Interviewer: We have a nanobody against an ACT domain-containing protein from Acidihalobacter.

Target: MNHELQIIARPQTGALERILRTLRVRGFEVQRMHADFDTARERFHLGVWLQGERAPDVLERQLLRLAEVETVLAVHASTRSAAV

Starting design: QVQLVESGGGLVQAGGSLRLSCAASGNISSNNARGWYRQTPGSQRELVATITSSSYNYAGNTNYVDSVKGRFTISGDNAKNTVYLQMSSLKPEDTAVYYCNLFQREPGSERFGEYWGQGTQVTVSS

This is the structural model for those sequences.
Amino acid sequence: MNHELQIIARPQTGALERILRTLRVRGFEVQRMHADFDTARERFHLGVWLQGERAPDVLERQLLRLAEVETVLAVHASTRSAAV
Amino acid sequence: QVQLVESGGGLVQAGGSLRLSCAASGNISSNNARGWYRQTPGSQRELVATITSSSYNYAGNTNYVDSVKGRFTISGDNAKNTVYLQMSSLKPEDTAVYYCNLFQREPGSERFGEYWGQGTQVTVSS
Repeated sequence: MNHELQIIARPQTGALERILRTLRVRGFEVQRMHADFDTARERFHLGVWLQGERAPDVLERQLLRLAEVETVLAVHASTRSAAV
Repeated sequence: QVQLVESGGGLVQAGGSLRLSCAASGNISSNNARGWYRQTPGSQRELVATITSSSYNYAGNTNYVDSVKGRFTISGDNAKNTVYLQMSSLKPEDTAVYYCNLFQREPGSERFGEYWGQGTQVTVSS
């Protein structure tokens, strides 16, 4: 099963490693990763595309336990808002 | 393309309550994350609470800074594209400018956007 998570975190020492370790320990394999560092705000946006057998909702809660992780968003196929 | 408008700030006595609102408009994905941050002069903006759109009616994907747990509740109303921060048992140290935040994958794109409101002042006296 394939999942996409978007993560906003503070770039504390070892933060990326802790996020990736959490993914691995929970049985998810990273297929694609994209990271953008916002130096003005000292945080980074990490997008990961994962393959794994488990539902990702437990993973989201586990990532949020990391002190540096502020937001975890599971990405679905988007639908435009009604405003036009 | 996304605009966020905060409301509900003001002056309140310690122990009091306020409810902040953040209405979002523009090109908003049905799958987004919302949050509240706060800032005092001379400090970095800090997390208060976050919620994902899939969690508006469920507590599973909320996140709170420890200092507000049990006192603040984030919630959302998808029909209005609005999130709320219910603040109770307010303390003088909660005094700050409160900013709402929206994070999404931009509709029709592989890019992500992060948007901020202009902020609303919350002042907790004595």

How does it sit?

Designer: Numbering each chain sequentially, its CDR3 lies across the target's strands: F103 rests on target Q6, I8, H45 and L73, while R105 and E114 form salt bridges with target E4 and R43. Binder Y37, L47 and T50 gather around target E70. All structures and binding effects here are computed, not measured.

Interviewer: With S30I+N31K, would it hold the target more firmly?

Designer: No, about as firmly, by prediction. The pose shifts, I30 finds no stable partner, and K31 trades a hydrogen bond to target A74's backbone for packing on target V75. The starting design remains the current lead.

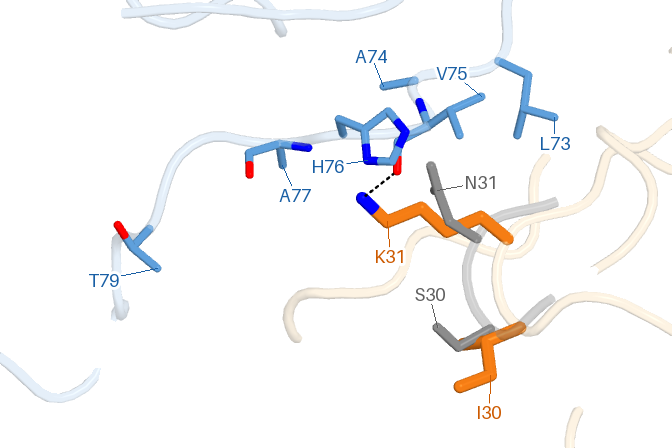
S30I+N31K near target A74, V75 and T79, with old side chains gray, new ones orange and target residues blue. Only one of the repeated predictions is pictured each time, with dashes for its possible hydrogen bonds; only those that persist from model to model count as bonds in the text.

Interviewer: How does T50S change binding?

Designer: It leaves predicted binding as is. Serine only grazes target E70 and T71, so threonine's hydrogen bond to the E70 backbone seems dispensable.

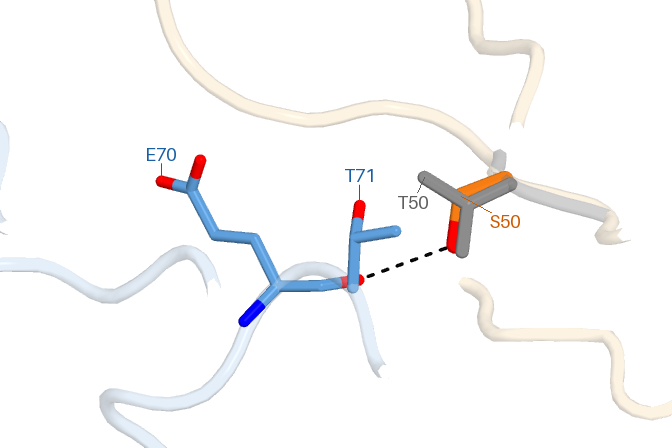
T50S beside target E70 and T71.

Interviewer: Is A33Y tighter or looser?

Designer: Far looser, as modelled. Alanine brushes target T71 and L73; with tyrosine, no reliable pose emerges. There is probably too little room for a ring.

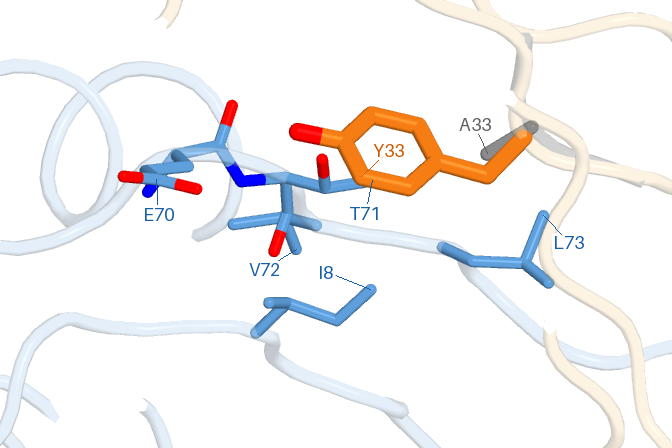
A33Y laid onto the earlier pose, near target T71 and L73.

Interviewer: Is I28V+T52W better, worse or a tie?

Designer: A predicted tie. Position 28 stays out of contact. T52 only skimmed the target, whereas W52 packs on target E60 and L64 and hydrogen-bonds to E60. But the pose shifts and binder N31, T50 and N61 lose hydrogen bonds, perhaps cancelling the gain.

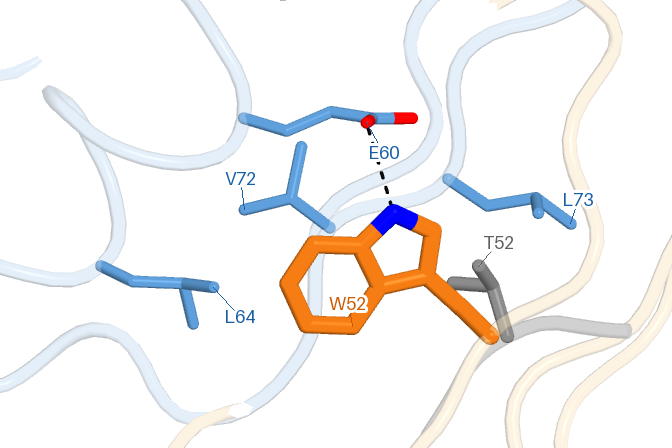
T52W with target E60, L64, V72 and L73.

Interviewer: Does S29G+N32D improve affinity?

Designer: No, computed affinity is steady. Both CDR1 positions remain peripheral, with 32 just brushing target L73. A shift in pose costs binder N31 its hydrogen bond, apparently harmlessly.

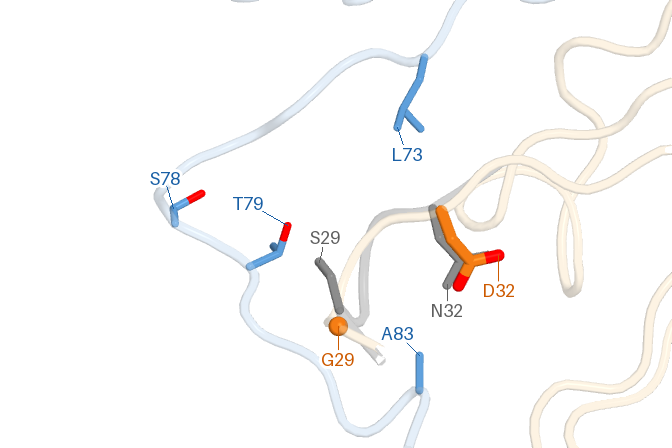
S29G+N32D near target L73 and T79.

Interviewer: Is N31Y+T50Y neutral?

Designer: No, it's predicted to be detrimental. The binder sits differently, and both original hydrogen bonds to the target backbone go. Y31 finds no lasting contact, while Y50 reaches target Q6 and L73. Either replacement could be responsible.

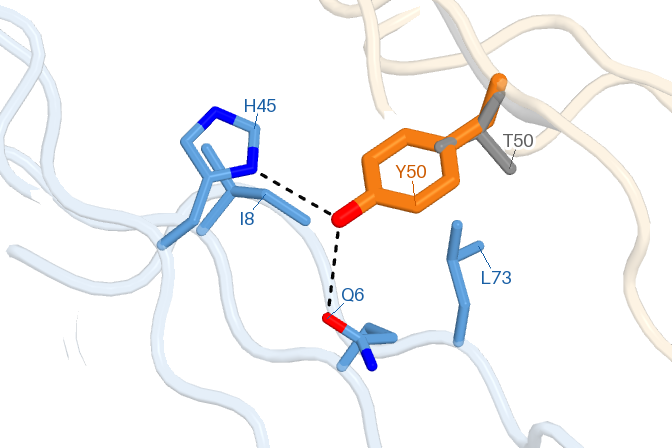
T50Y near target Q6 and L73, with the old binder laid onto the new pose.

Interviewer: Would A33F+T52R give a firmer hold?

Designer: No, a much weaker one is expected. Two light contacts around target L73 give way to no dependable pose. Given A33Y, I suspect the ring at 33, though R52 may contribute.

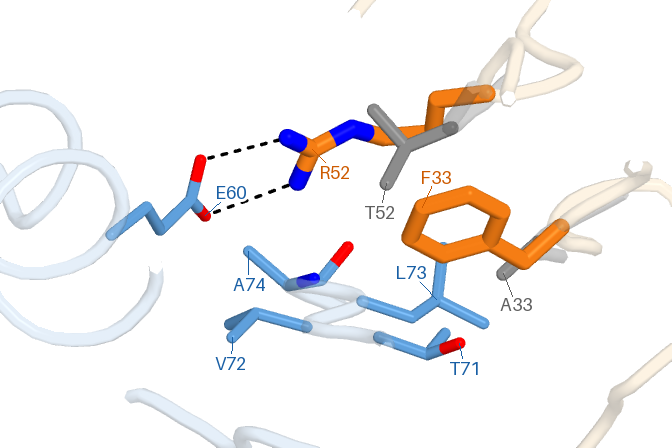
A33F+T52R near target E60, T71 and L73.

Interviewer: What does F103R+F112N do?

Designer: It erodes predicted binding severely, and the model cannot place the binder with confidence. Both phenylalanines lay against target Q6, and F103 also covered target I8 and L73. Polar side chains presumably suit that partly hydrophobic surface poorly.

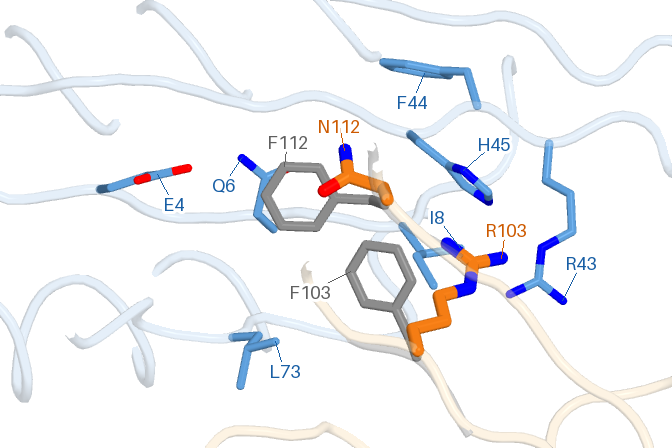
F103R+F112N laid onto the earlier pose, near target Q6, I8 and L73.

Interviewer: Tighter or looser with F103L?

Designer: Far tighter in the prediction, so this becomes the current lead. Leucine keeps target Q6 and I8 but releases H45 and L73. The pose shifts: binder N31 loses its hydrogen bond, S54 bonds to target E60, and S55 pairs backbone to backbone with target A74. A smaller hydrophobic side chain may let CDR2 settle in.

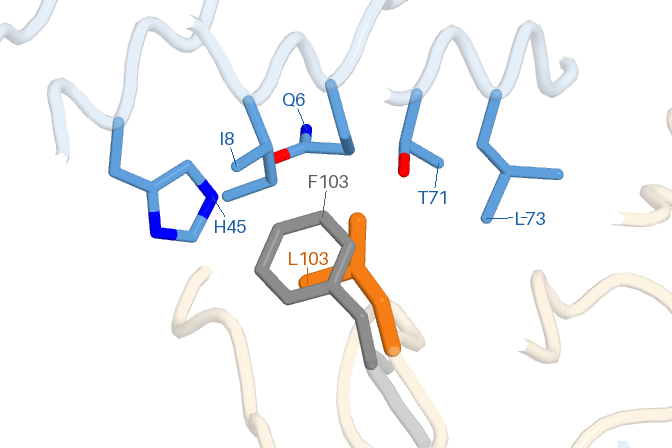
F103L with target Q6, I8, H45 and L73.

Interviewer: Building on F103L, how would you rate T50W?

Designer: Far worse, computationally. Tryptophan keeps the bond to target E70's backbone and adds packing on target L64, T71 and V72, yet the new contacts of binder S54 and S55 vanish. Its bulk may lever CDR2 away.

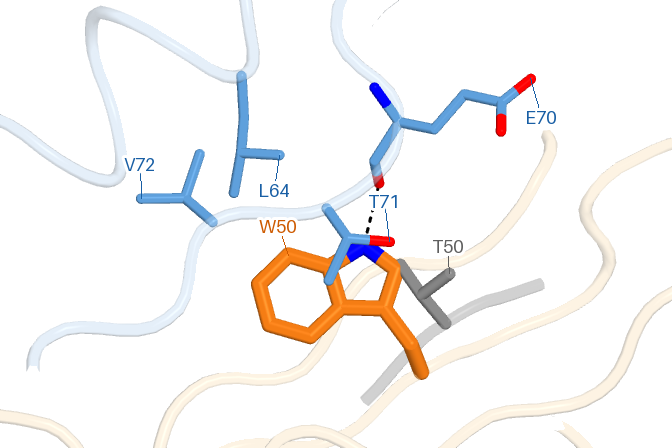
T50W with target L64, E70, T71 and V72.

Interviewer: Does T50R raise affinity?

Designer: No, predicted affinity drops. Arginine also keeps that bond and packs on target L64, E70 and T71, but binder N63 loses its hold on L64 and E70. Position 50 seems to prefer something small.

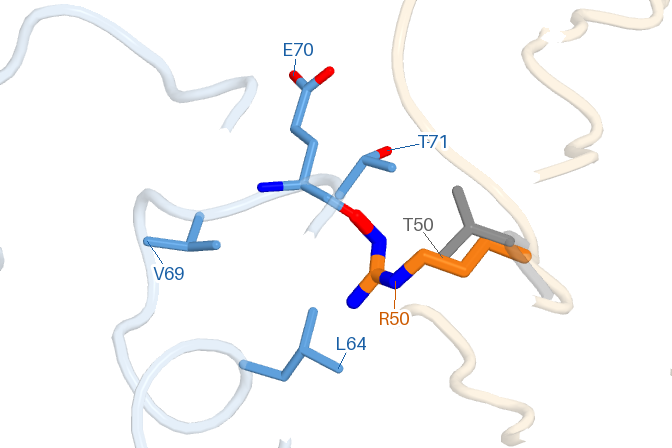
T50R with target L64, E70 and T71.

Interviewer: Is S54R a neutral replacement?

Designer: No, it's modelled as harmful. The hydrogen bond to target E60 becomes a salt bridge, but packing on target A74 goes, as do binder S55's contacts with target A74, V75 and H76. The charge pair seemingly cannot repay that close fit.

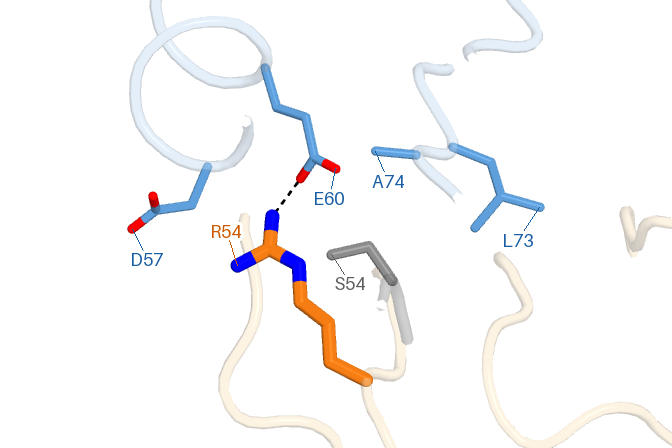
S54R near target E60 and A74.

Interviewer: Would F112N alone make the grip firmer?

Designer: No, the predicted grip is weaker. Phenylalanine packed on target E4 and Q6; asparagine hydrogen-bonds to target Q6 and H45. The pose shifts, and binder S54 and S55 lose their hold on target E60 and A74. The ring may help set the binder's angle.

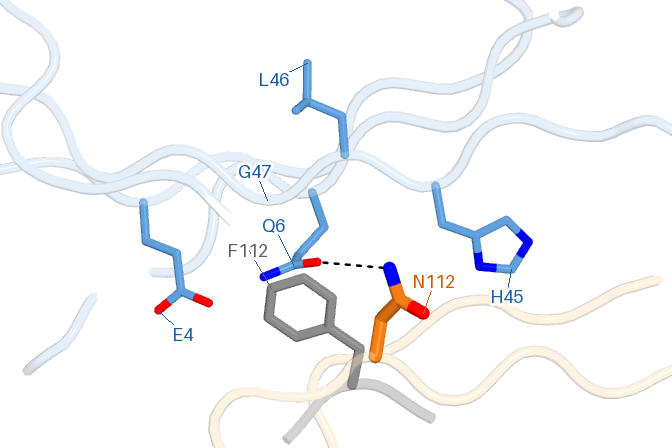
F112N with target E4, Q6 and H45.

Interviewer: How does Y56L affect binding?

Designer: It sharply erodes computed binding. Binder Y56 hydrogen-bonds to target H3 and nestles among target A55, P56 and A74 through H76. Leucine keeps none of this, and the neighbouring S54 and S55 contacts go too. The tyrosine looks like CDR2's anchor.

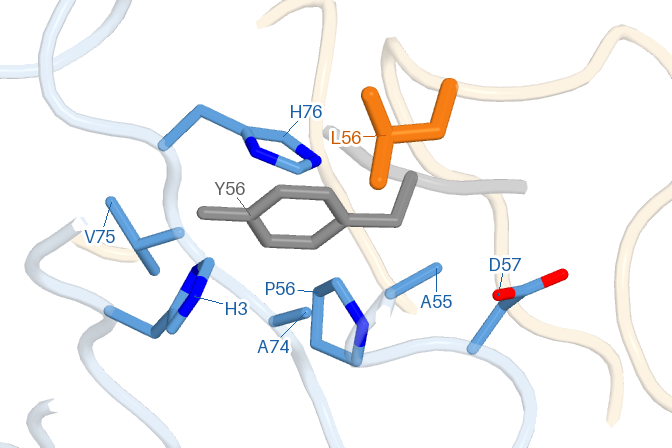
Y56L near target H3, P56, A74 and H76.

Interviewer: Is Y56G+E114F tighter or looser?

Designer: Looser, the model predicts. Glycine gives up the tyrosine's contacts, and the pose shifts. F114 exchanges the salt bridge to target R43 for packing on target I8, R41 and H45. Losing Y56 could explain the drop, leaving F114's own effect unknown.

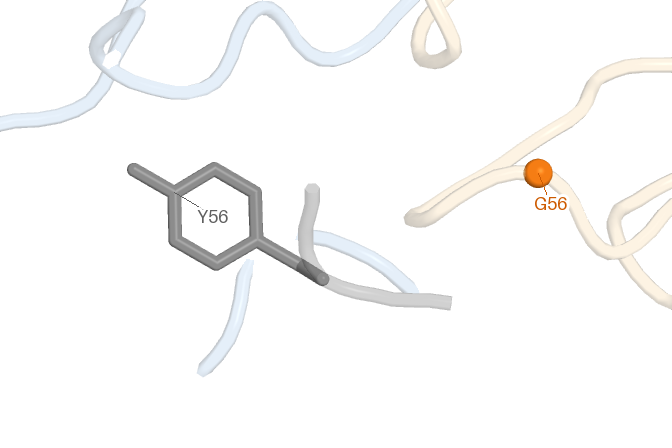
Y56G, with the old binder laid onto the new pose and no target residue close enough to draw.

Interviewer: Better, worse or a tie for N31P+E114M?

Designer: Better, as predicted, and both replacements join F103L in the current lead. P31 packs on target V75, which asparagine only grazed. M114 drops the salt bridge to target R43 and rests on target I8. Binder A33 now meets target L73, while several hydrogen bonds rearrange. Hydrophobic packing plausibly outweighs the polar losses, but neither replacement can take sole credit.

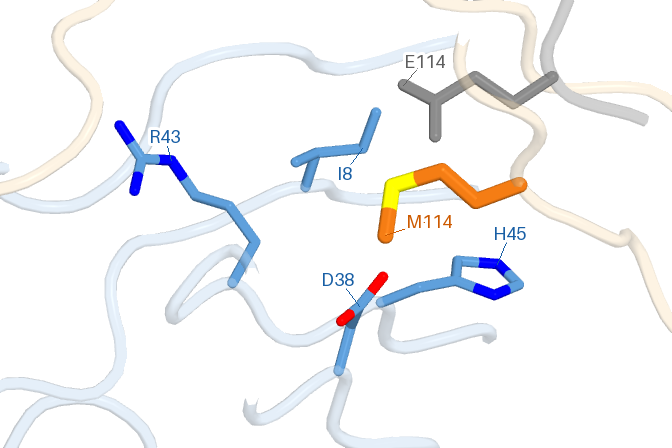
E114M with target I8, D38, R43 and H45.

Interviewer: From there, does M114G improve affinity?

Designer: No, predicted affinity falls steeply. Glycine leaves target I8, and binder A33 and Y37 lose packing on target L73 and R43. Methionine evidently matters in this design, although that doesn't show it beats glutamate.

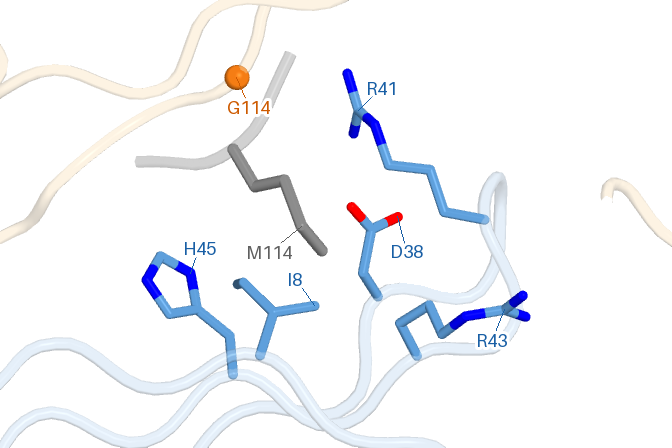
M114G near target I8, R43 and H45.

Interviewer: Is N32I+S55H neutral for binding?

Designer: No, the computed effect is unfavorable. Position 32 still only brushes target L73. Binder S55, by now hydrogen-bonded to target E60, becomes a histidine lying against target H76, and binder Y56 and N57 lose their backbone bonds to E60. That loss may be the cause, though this step cannot separate the replacements.

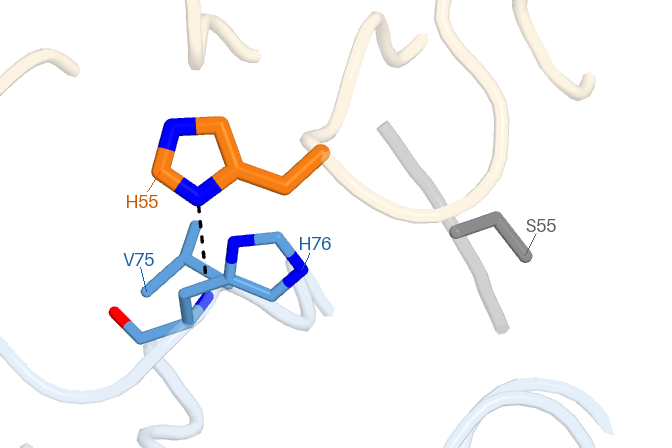
S55H near target V75 and H76, with the old binder laid onto the new pose.

Interviewer: Would S55Y hold on more firmly?

Designer: No, about as firmly in the model. Tyrosine gives up serine's bond to target E60 but packs on target P56 and A74 through H76, pairing with A74's backbone. Binder S54 takes over at E60, while binder A33 and T52 leave target L73. It looks like an even exchange.

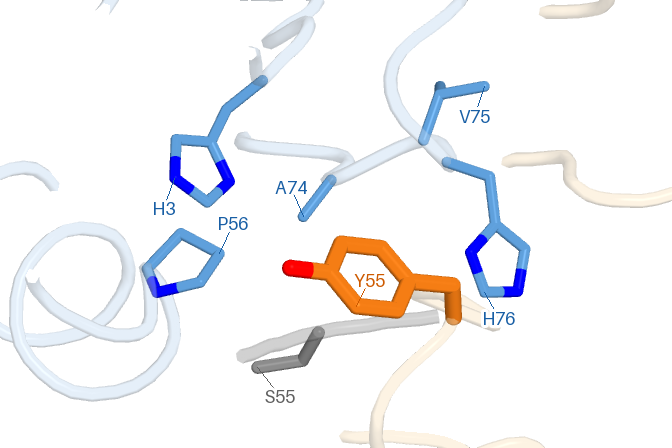
S55Y near target P56, A74, V75 and H76, with the old binder laid onto the new pose.

Interviewer: Which design comes out best overall?

Designer: N31P+F103L+E114M, predicted to bind far better than the start, with a confidently modelled interface.

Final design: QVQLVESGGGLVQAGGSLRLSCAASGNISSPNARGWYRQTPGSQRELVATITSSSYNYAGNTNYVDSVKGRFTISGDNAKNTVYLQMSSLKPEDTAVYYCNLLQREPGSERFGMYWGQGTQVTVSS

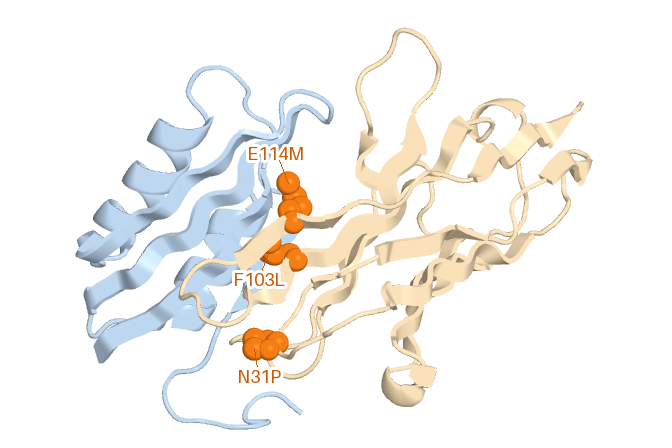
The whole final complex, target pale blue and binder pale orange, with side chains that differ from the start as orange spheres.

Interviewer: So what does this target want from a binder?

Designer: The predictions favor hydrophobic cover over the target's strands around Q6 and I8: leucine at binder 103, phenylalanine at 112 and methionine at 114, the last adopted together with proline at 31 against target V75. In CDR2 they favor tyrosine at 56, between target H3, P56 and H76, and serine at 54, close to target A74's backbone. Position 55 accepts serine or tyrosine. Polar contacts complete the interface, including binder Y37 with target E70, R105 with target E4, and E110 with target R32.

They disfavor rings at binder 33, bulk at 50, arginine at 54, asparagine at 112, and stripping away Y56 or M114. An added contact or salt bridge tends not to pay when it loosens CDR2's fit against target E60 and A74.